The starting design is a 114-residue nanobody, posed against a histidine kinase from Sphingomonas melonis (the sequence used may be a single domain of it). Nobody has made or tested any binder described here: structures and binding effects alike are computed predictions.

Target sequence: MLSSRCPSQGDAARFFELLANRLQLASTSIGTMMTAVAPIAMMSRRMRALAVVVADVVHFIETCAAKDASLKVYVALGFEDGQLVLGVGAEGEMVPAGSASAARGWRRASAIVQLLGGEAERGVDGERMVFGMTFPAGAAS
Starting nanobody: QVQLVETGGGLVQPGGSLRLSCTASGFRAIYNLMTWYRQAPGKQRELVAVINTLDGKTNYTDSVRGRFTISRDNTKNMVYLQMNSLKPEDTAVYYCNVFFSSSWGQGTQVTVSS

Computed backbone of the complex, before any changes:
């Protein structure tokens, strides 16, 4: 119903808060999920596409979780210095998935970001993973 | 690139207090979540505290809960860590970060020793 007759914009903060709750409930590896999503008006199709990116990144993080890990996962969306910025981060006991597997997972998420007109990057540092995605100002966010 | 500058560390006795400060700046920084980490010699960097700057909610690792307080001023790029009742096991280099950043500053040394 709403997707076929939706207004062209919606409230990103509520949307991603609900998504994060669903992802945490579906996971055996995530103990804590915290969101910090600004109340940004955004096109419905863009929100759904970014939801796929967030879910893909969270799933990739889960594949790196050590057995019986209880990860802390963070999702943030804001508007900074003329850019829309989406971030997903994880803290906790993780094992290397292998560089080929990690590269394929990241390539898939970053390809979606590029199709949305953005750029993606990641950092891995011991028990910390961060994934950042930026979109230039002027998009109908 | 995000630039991170930590200050306020020092040598204190057990039971003492310190207040750390952090300035974060740079392209593609997300200030919605700001964090403090610490790294003791020979150990991995660990998350200490997180603040959601949109609603003020905080979270802490268990070993510092009730003793440390993360806060921000009314600028989006400044974060503090008030450390009370310091213990020798709090000795570490303390780092701040913003969410999404894979860069680190030099950190600020906190040494708790009699």
């Amino acid at each position: 119903m709403l997707s076929s007759r939706c207004p062209s914009q919606g409230d990103a903060a509520r949307f991603f808060e609900l998504l994060a709750n669903r992802l945490q409930l579906a996971s055996t590896s995530i103990g804590t999920m915290m969101t910090a999503v600004a109340p940004i008006a955004m096109m419905s199709r863009r929100m759904r596409a970014l939801a796929v990116v967030v879910a893909d990144v969270v799933h990739f993080i889960e594949t790196c979780a050590a057995k019986d890990a209880s990860l802390k996962v963070y999702v943030a969306l804001g508007f900074e210095d003329g850019q829309l910025v989406l971030g997903v981060g994880a803290e906790g006991e993780m094992v290397p998935a292998g560089s080929a597997s990690a590269a394929r997972g990241w390539r898939r998420a970053s390809a979606i970001v590029q199709l949305l007109g953005g750029e993606a990057e990641r950092g891995v540092d011991g028990e910390r993973m961060v994934f950042g995605m930026t979109f230039p100002a002027g998009a109908a966010s | 690139q995000v630039q991170l500058v930590e200050t306020g560390g020092g040598l204190v006795q057990p039971g003492g207090s310190l207040r750390l400060s952090c300035t974060a700046s740079g392209f593609r920084a997300i200030y919605n979540l700001m964090t403090w980490y610490r790294q003791a010699p020979g150990k991995q960097r660990e998350l200490v505290a997180v603040i959601n700057t949109l609603d003020g909610k905080t979270n802490y690792t268990d070993s510092v809960r009730g003793r440390f307080t993360i806060s921000r001023d009314n600028t989006k790029n400044m974060v503090y860590l008030q450390m009370n009742s310091l213990k020798p096991e709090d000795t570490a280099v303390y780092y701040c970060n913003v969410f999404f950043s894979s860069s680190w500053g030099q950190g600020t040394q906190v040494t708790v020793s009699s």

Residues are counted sequentially along each chain, not by an antibody numbering scheme. In the model, the nanobody sits mainly on two stretches of target strand, Thr32 to Val37 and Lys72 to Glu80, and on the neighboring strands around Val85 to Glu91 and Arg128. From CDR1, Leu33 rests among the target's Met34, Ala36, Tyr74 and Ala76, Asn32 hydrogen-bonds to the backbone of Ala36 and Leu77, and Tyr31 lies against Glu80. From CDR2, Val50 touches Tyr74 and Asn52 hydrogen-bonds to the backbone of Thr35. From CDR3, Phe99 covers Tyr74 and Gly89, while Phe100 reaches Val85 and Gly132. Framework residues add polar contacts, including a salt bridge from Arg45 to the target's Asp125.

Asn32 to Met, in CDR1, when placed in the best design so far, is predicted to shift binding to the target strongly and unfavorably, so the starting design stands. Asn32 hydrogen-bonds to the backbone of the target's Ala36 and Leu77; Met32 only lies against Leu77 and Gly78. A likely reason is that Met's nonpolar side chain cannot replace those hydrogen bonds. Phe27, Arg28 and Tyr31 also lose contacts.

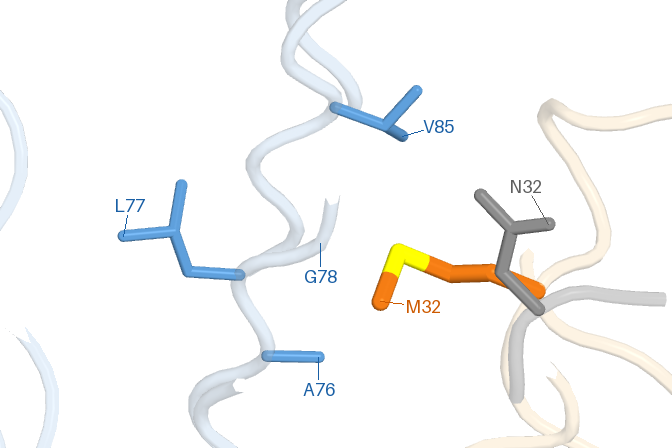
Asn32 to Met, with the old side chain gray, the new one orange and the target's Ala76, Leu77, Gly78 and Val85 blue; the old binder is laid onto the new pose. These views use one predicted model apiece and draw its polar contacts as dashes; the discussion ignores those that don't recur across predictions.

Against the target, Tyr31 to Asp, also in CDR1, makes for a better binder by prediction, and it is carried forward. Tyr31 rests on the target's Glu80, whereas Asp31 has no steady contact of its own. The gain shows up next door: Ala29 now meets Gly78 and Phe79, and its backbone hydrogen-bonds to Glu80. Possibly the smaller side chain lets the loop settle closer, even though Phe27 and Arg28 give up contacts, among them Arg28's salt bridge with Glu119.

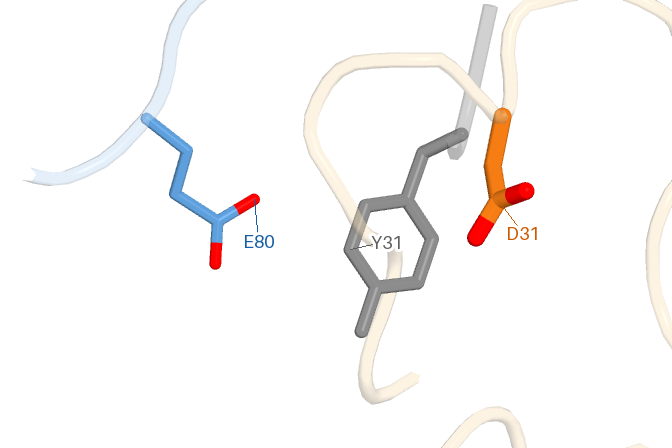
Tyr31 to Asp in CDR1, shown with the target's Glu80.

Regarding the target, the Leu33 to Phe mutant is predicted to be a better binder than the best design so far, and it takes over that place. Leu33, in CDR1, touches the target's Met34, Ala36 and Tyr74. Phe33 keeps all three and adds Thr35, Val75 and Ala76, probably because its larger aromatic side chain covers more of this mostly nonpolar patch. Phe99 also gains Glu91, while Ile30 loses Leu77.

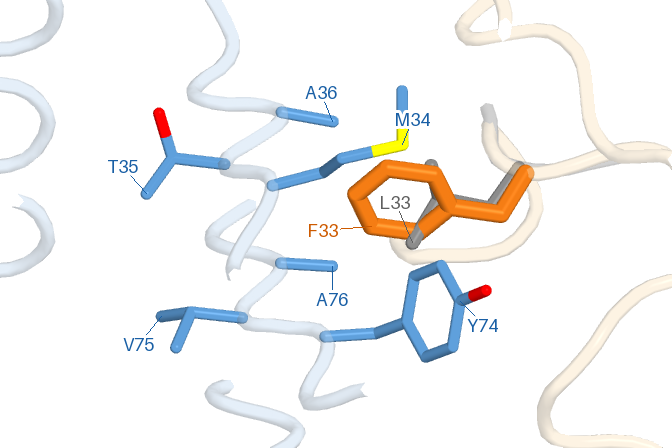
Leu33 to Phe in CDR1, shown with the target's Met34, Thr35, Ala36, Tyr74, Val75 and Ala76.

Phe100 to Leu, in CDR3, when placed in the best design so far, is expected to shift binding to the target strongly and unfavorably, and is not kept. Phe100 lies against the target's Tyr74, Gly87, Val88 and Val130. Leu100 keeps Tyr74 and Val130, picks up Gly89, Ala90 and Arg128, and gains a hydrogen bond from its backbone to Arg128. Its contact list is no shorter, so contacts alone don't explain the drop; the loss of an aromatic ring may matter. Phe33 also loses Val75 and Ala76.

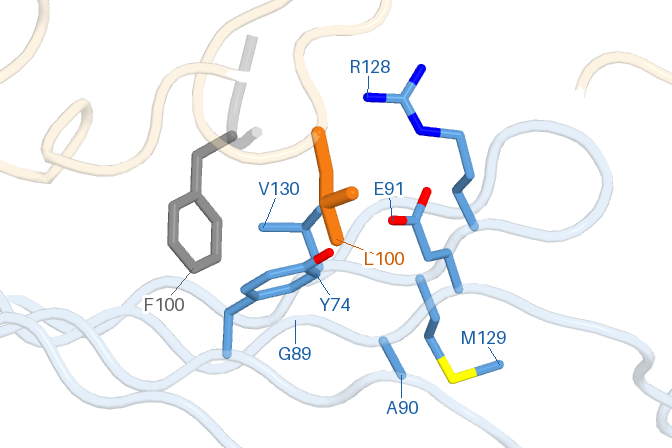
Phe100 to Leu in CDR3, shown with the target's Tyr74, Gly89, Ala90, Glu91, Arg128, Met129 and Val130.

Against the target, Phe33 to Pro makes for a far worse binder in the predictions, so Phe33 stays. Phe33 covers the target's Met34, Thr35, Ala36, Tyr74, Val75 and Ala76. With Pro33 the model finds no placement it can trust, so no new contacts can be read. Pro is smaller than Phe and has no aromatic ring, which may leave this patch poorly covered.

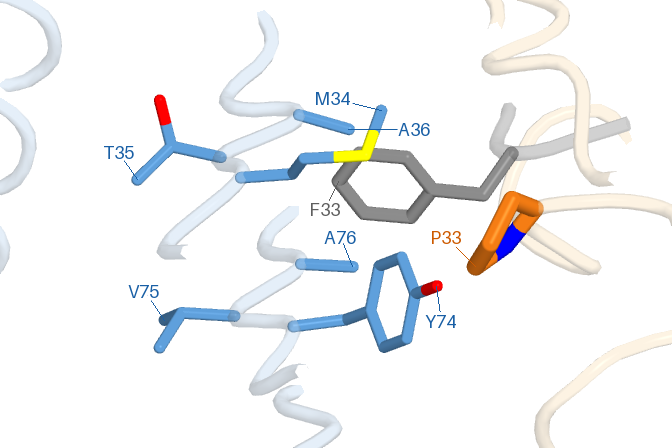
Phe33 to Pro in CDR1, shown with the target's Met34, Thr35, Ala36, Tyr74, Val75 and Ala76.

Regarding the target, the Phe99 to Arg mutant is predicted to be a far worse binder than the best design so far, which is unchanged. Phe99, in CDR3, rests on the target's Tyr74, Gly89, Ala90, Glu91 and Arg128, and its backbone hydrogen-bonds to Arg128. Arg99 still touches Tyr74, Gly89 and Glu91 and hydrogen-bonds to the backbone of Ala90, but it brings a positive charge close to Arg128. That repulsion is a plausible cause.

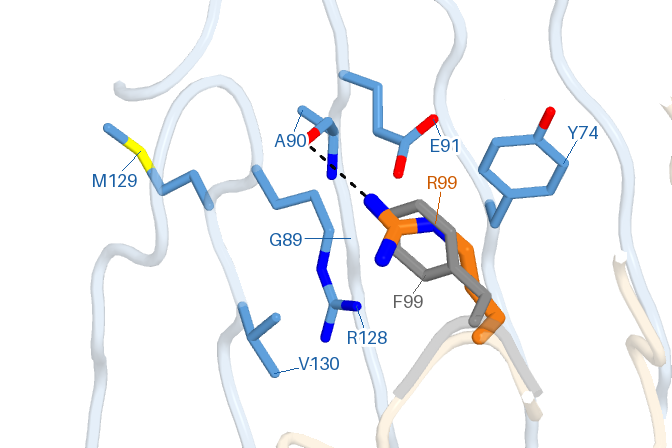
Phe99 to Arg in CDR3, shown with the target's Tyr74, Gly89, Ala90, Glu91, Arg128, Met129 and Val130.

Ser102 to Gln, in CDR3, when placed in the best design so far, is predicted to leave binding to the target about where it was, and is not adopted. Ser102 only grazes the target's Arg128. Gln102 reaches further, yet its touches on Gly123, Asp125, Arg128 and Val130 are just as light, which fits the lack of change.

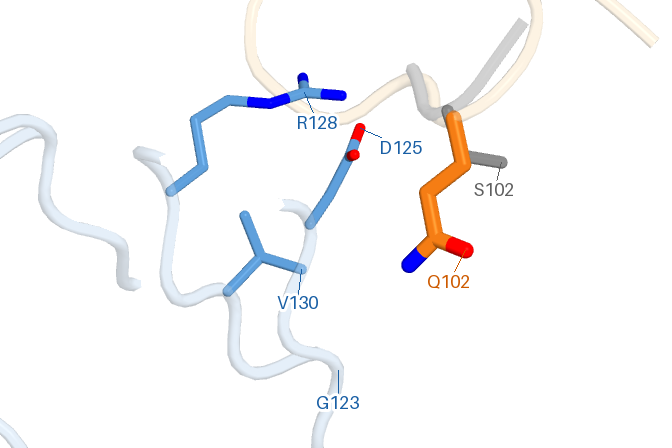
Ser102 to Gln in CDR3, shown with the target's Gly123, Asp125, Arg128 and Val130.

Against the target, Val50 to Met makes for a worse binder, as modelled, and Val50 is retained. This CDR2 residue sits on the target's Tyr74. Met50 keeps that contact and adds Met34, so the contacts do not show why the prediction falls.

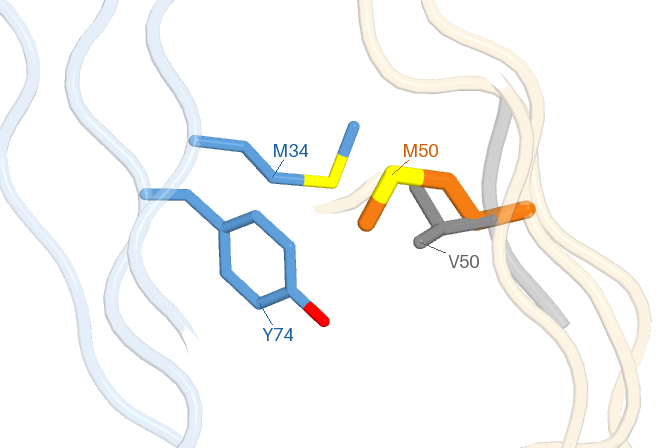
Val50 to Met in CDR2, shown with the target's Met34 and Tyr74.

Regarding the target, the Ser101 to Gly mutant is predicted to be about as good a binder as the best design so far, which stays in place. Ser101, in CDR3, hydrogen-bonds to the target's Arg128 through its backbone, and Gly101 does the same. The side chain therefore seems to matter little here, although Phe100 loses its contact with Tyr74.

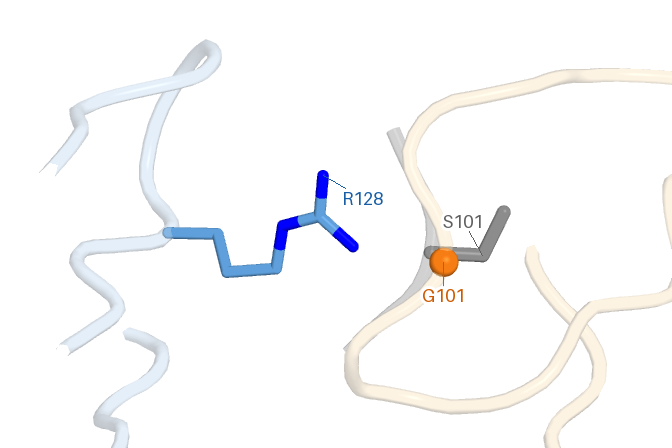
Ser101 to Gly in CDR3, shown with the target's Arg128.

Asn52 to Thr, in CDR2, when placed in the best design so far, is expected to shift binding to the target strongly and unfavorably, so it is dropped. Asn52 hydrogen-bonds to the backbone of the target's Thr35 and rests on Ala36. Thr52 makes only light contact with Met34 and Thr35. Thr is polar too, but it is shorter, which may be why the hydrogen bond is lost. Phe100 also loses Tyr74.

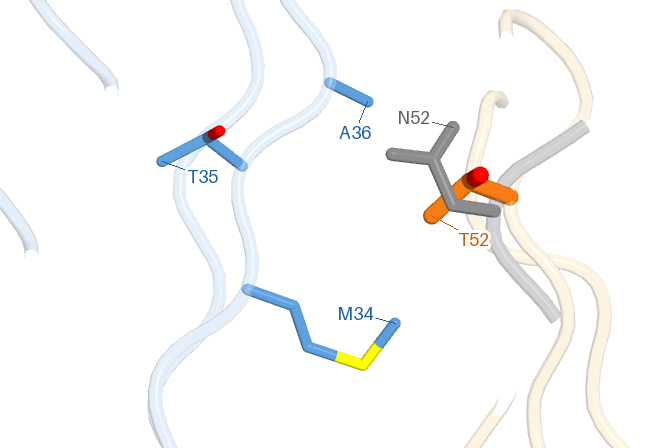
Asn52 to Thr in CDR2, shown with the target's Met34, Thr35 and Ala36.

Against the target, Ile30 to Tyr makes for a worse binder by prediction, and Ile30 remains. In CDR1, Ile30 lies against the target's Ala76 and Val85. Tyr30 keeps Val85 and gains Gly78 and Glu80, but leaves Ala76. Elsewhere, Tyr37 loses its hydrogen bond to Glu91. The bulkier, partly polar side chain may suit this nonpolar spot less well.

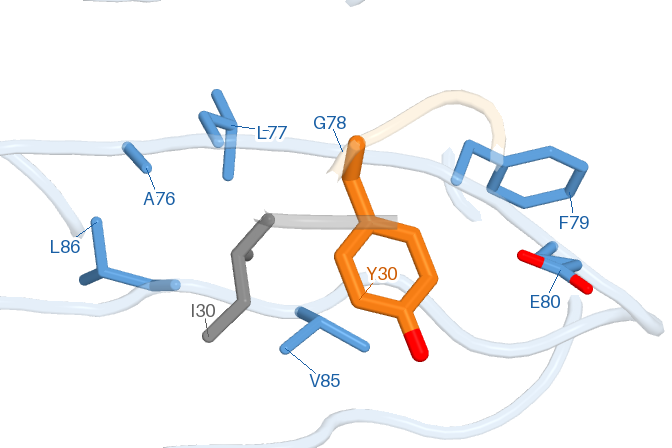
Ile30 to Tyr in CDR1, shown with the target's Ala76, Leu77, Gly78, Phe79, Glu80, Val85 and Leu86.

Regarding the target, the Ile30 to Gln mutant is predicted to be a worse binder than the best design so far, which holds. Gln30 keeps the target's Val85 but loses Ala76, and Tyr37 again gives up its hydrogen bond to Glu91. A polar side chain is probably a poor match for the nonpolar pair that Ile30 touches.

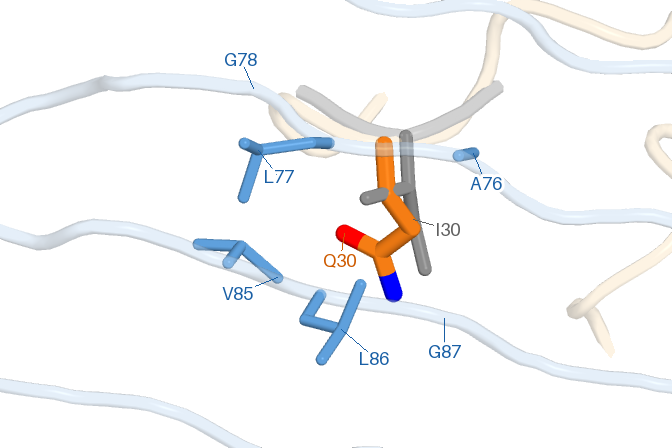
Ile30 to Gln in CDR1, shown with the target's Ala76, Leu77, Gly78, Val85, Leu86 and Gly87.

Phe33 to Val, when placed in the best design so far, is predicted to shift binding to the target strongly and unfavorably, and Phe33 is kept. Of the six target residues Phe33 covers, Val33 holds only Tyr74. Ile30 gains Leu77, and Val50 and Asn52 both gain Met34, but this does not appear to make up for it. Val is nonpolar but probably too small to fill the space.

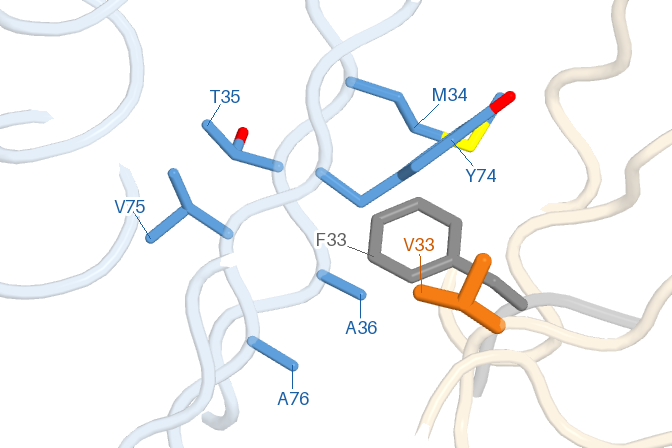
Phe33 to Val in CDR1, shown with the target's Met34, Thr35, Ala36, Tyr74, Val75 and Ala76.

Against the target, Asn32 to Thr makes for an essentially unchanged binder in the predictions, and it is not taken up. In the best design so far, Asn32 rests on the target's Ala36 without the hydrogen bonds it had in the starting design. Thr32 lightly touches Ala36 and Ala76, while Trp104 gains a hydrogen bond to Asp125. With no hydrogen bond at stake, the swap plausibly costs little.

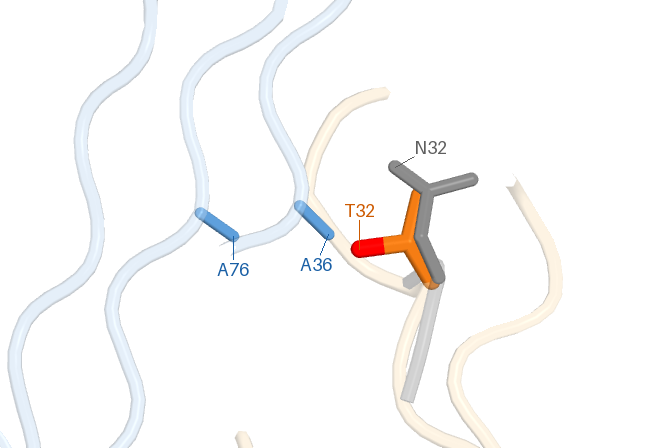
Asn32 to Thr in CDR1, shown with the target's Ala36 and Ala76.

Regarding the target, the Asp55 to Phe mutant is predicted to be a far worse binder than the best design so far, which is left as it is. Asp55, in CDR2, has only a faint contact with the target's Thr35. With Phe55 the model reaches no dependable pose, so the contacts cannot explain the result. A large nonpolar side chain may simply be unwelcome here.

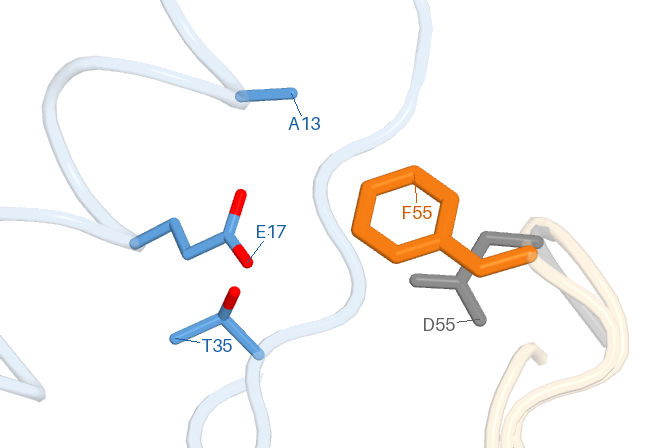
Asp55 to Phe in CDR2, laid onto the earlier design's pose and shown with the target's Ala13, Glu17 and Thr35.

Ile30 to Pro, when placed in the best design so far, is expected to shift binding to the target strongly and unfavorably, and is rejected. Pro30 keeps the target's Val85 and loses Ala76. Its neighbor Ala29 also loses Gly78, Phe79 and the backbone hydrogen bond to Glu80. Pro's rigid ring may disturb the loop.

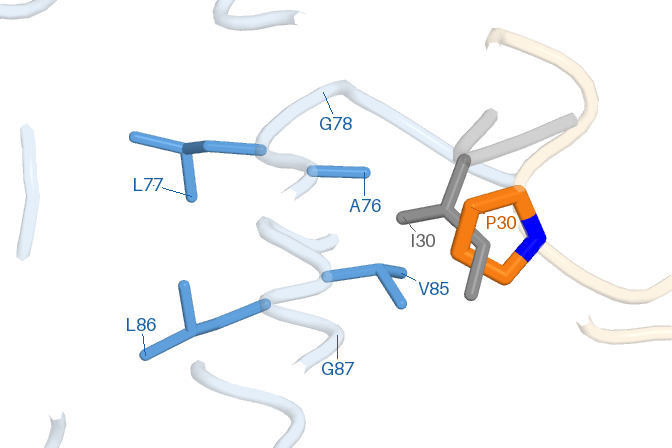
Ile30 to Pro in CDR1, shown with the target's Ala76, Leu77, Gly78, Val85, Leu86 and Gly87.

The overall best is therefore the starting design with Tyr31 to Asp and Leu33 to Phe, predicted to bind far better than the start.

Best design: QVQLVETGGGLVQPGGSLRLSCTASGFRAIDNFMTWYRQAPGKQRELVAVINTLDGKTNYTDSVRGRFTISRDNTKNMVYLQMNSLKPEDTAVYYCNVFFSSSWGQGTQVTVSS

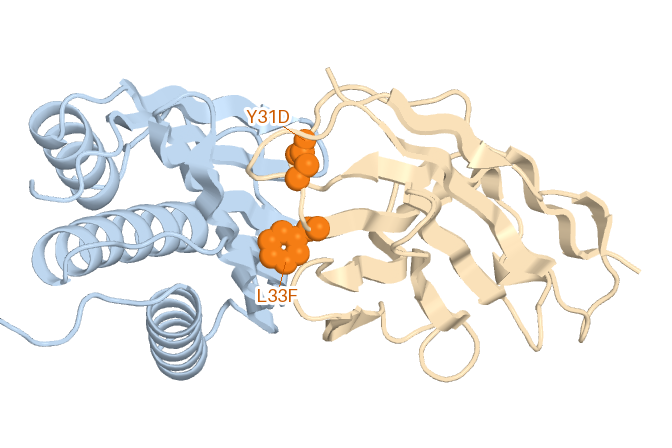
The whole complex, with the target pale blue, the binder pale orange and the side chains that differ from the start, Asp31 and Phe33, as orange spheres.

What this target wants, as far as the predictions go, is a nonpolar, largely aromatic center with a few well-placed hydrogen bonds around it. Position 33 favors Phe over Leu, and Val or Pro is far worse, so a large aromatic side chain is the one to keep against Met34 to Ala36 and Tyr74 to Ala76. Phe also looks best at 99 and 100: avoid a positive charge at 99, near the target's Arg128, and don't assume that another nonpolar residue will serve at 100. Position 30 favors Ile; Tyr, Gln and Pro all lose Ala76 and all score as losses, with Pro the most costly. Val50 is preferred to Met, for reasons the contacts leave open.

Asn52 should keep its hydrogen bond to the backbone of Thr35. At 31, Asp is favored over Tyr, apparently through what it allows Ala29 to do, though no other residue is tried there. Position 32 accepts Asn or Thr in the improved design; Met is strongly disfavored, but that is seen only in the starting design. Positions 101 and 102 look tolerant of the changes tried, and 101 works through its backbone. At 55, avoid Phe. Lys57 forms a salt bridge with the target's Glu17 in the best design, but no mutation tests it, so its value remains open.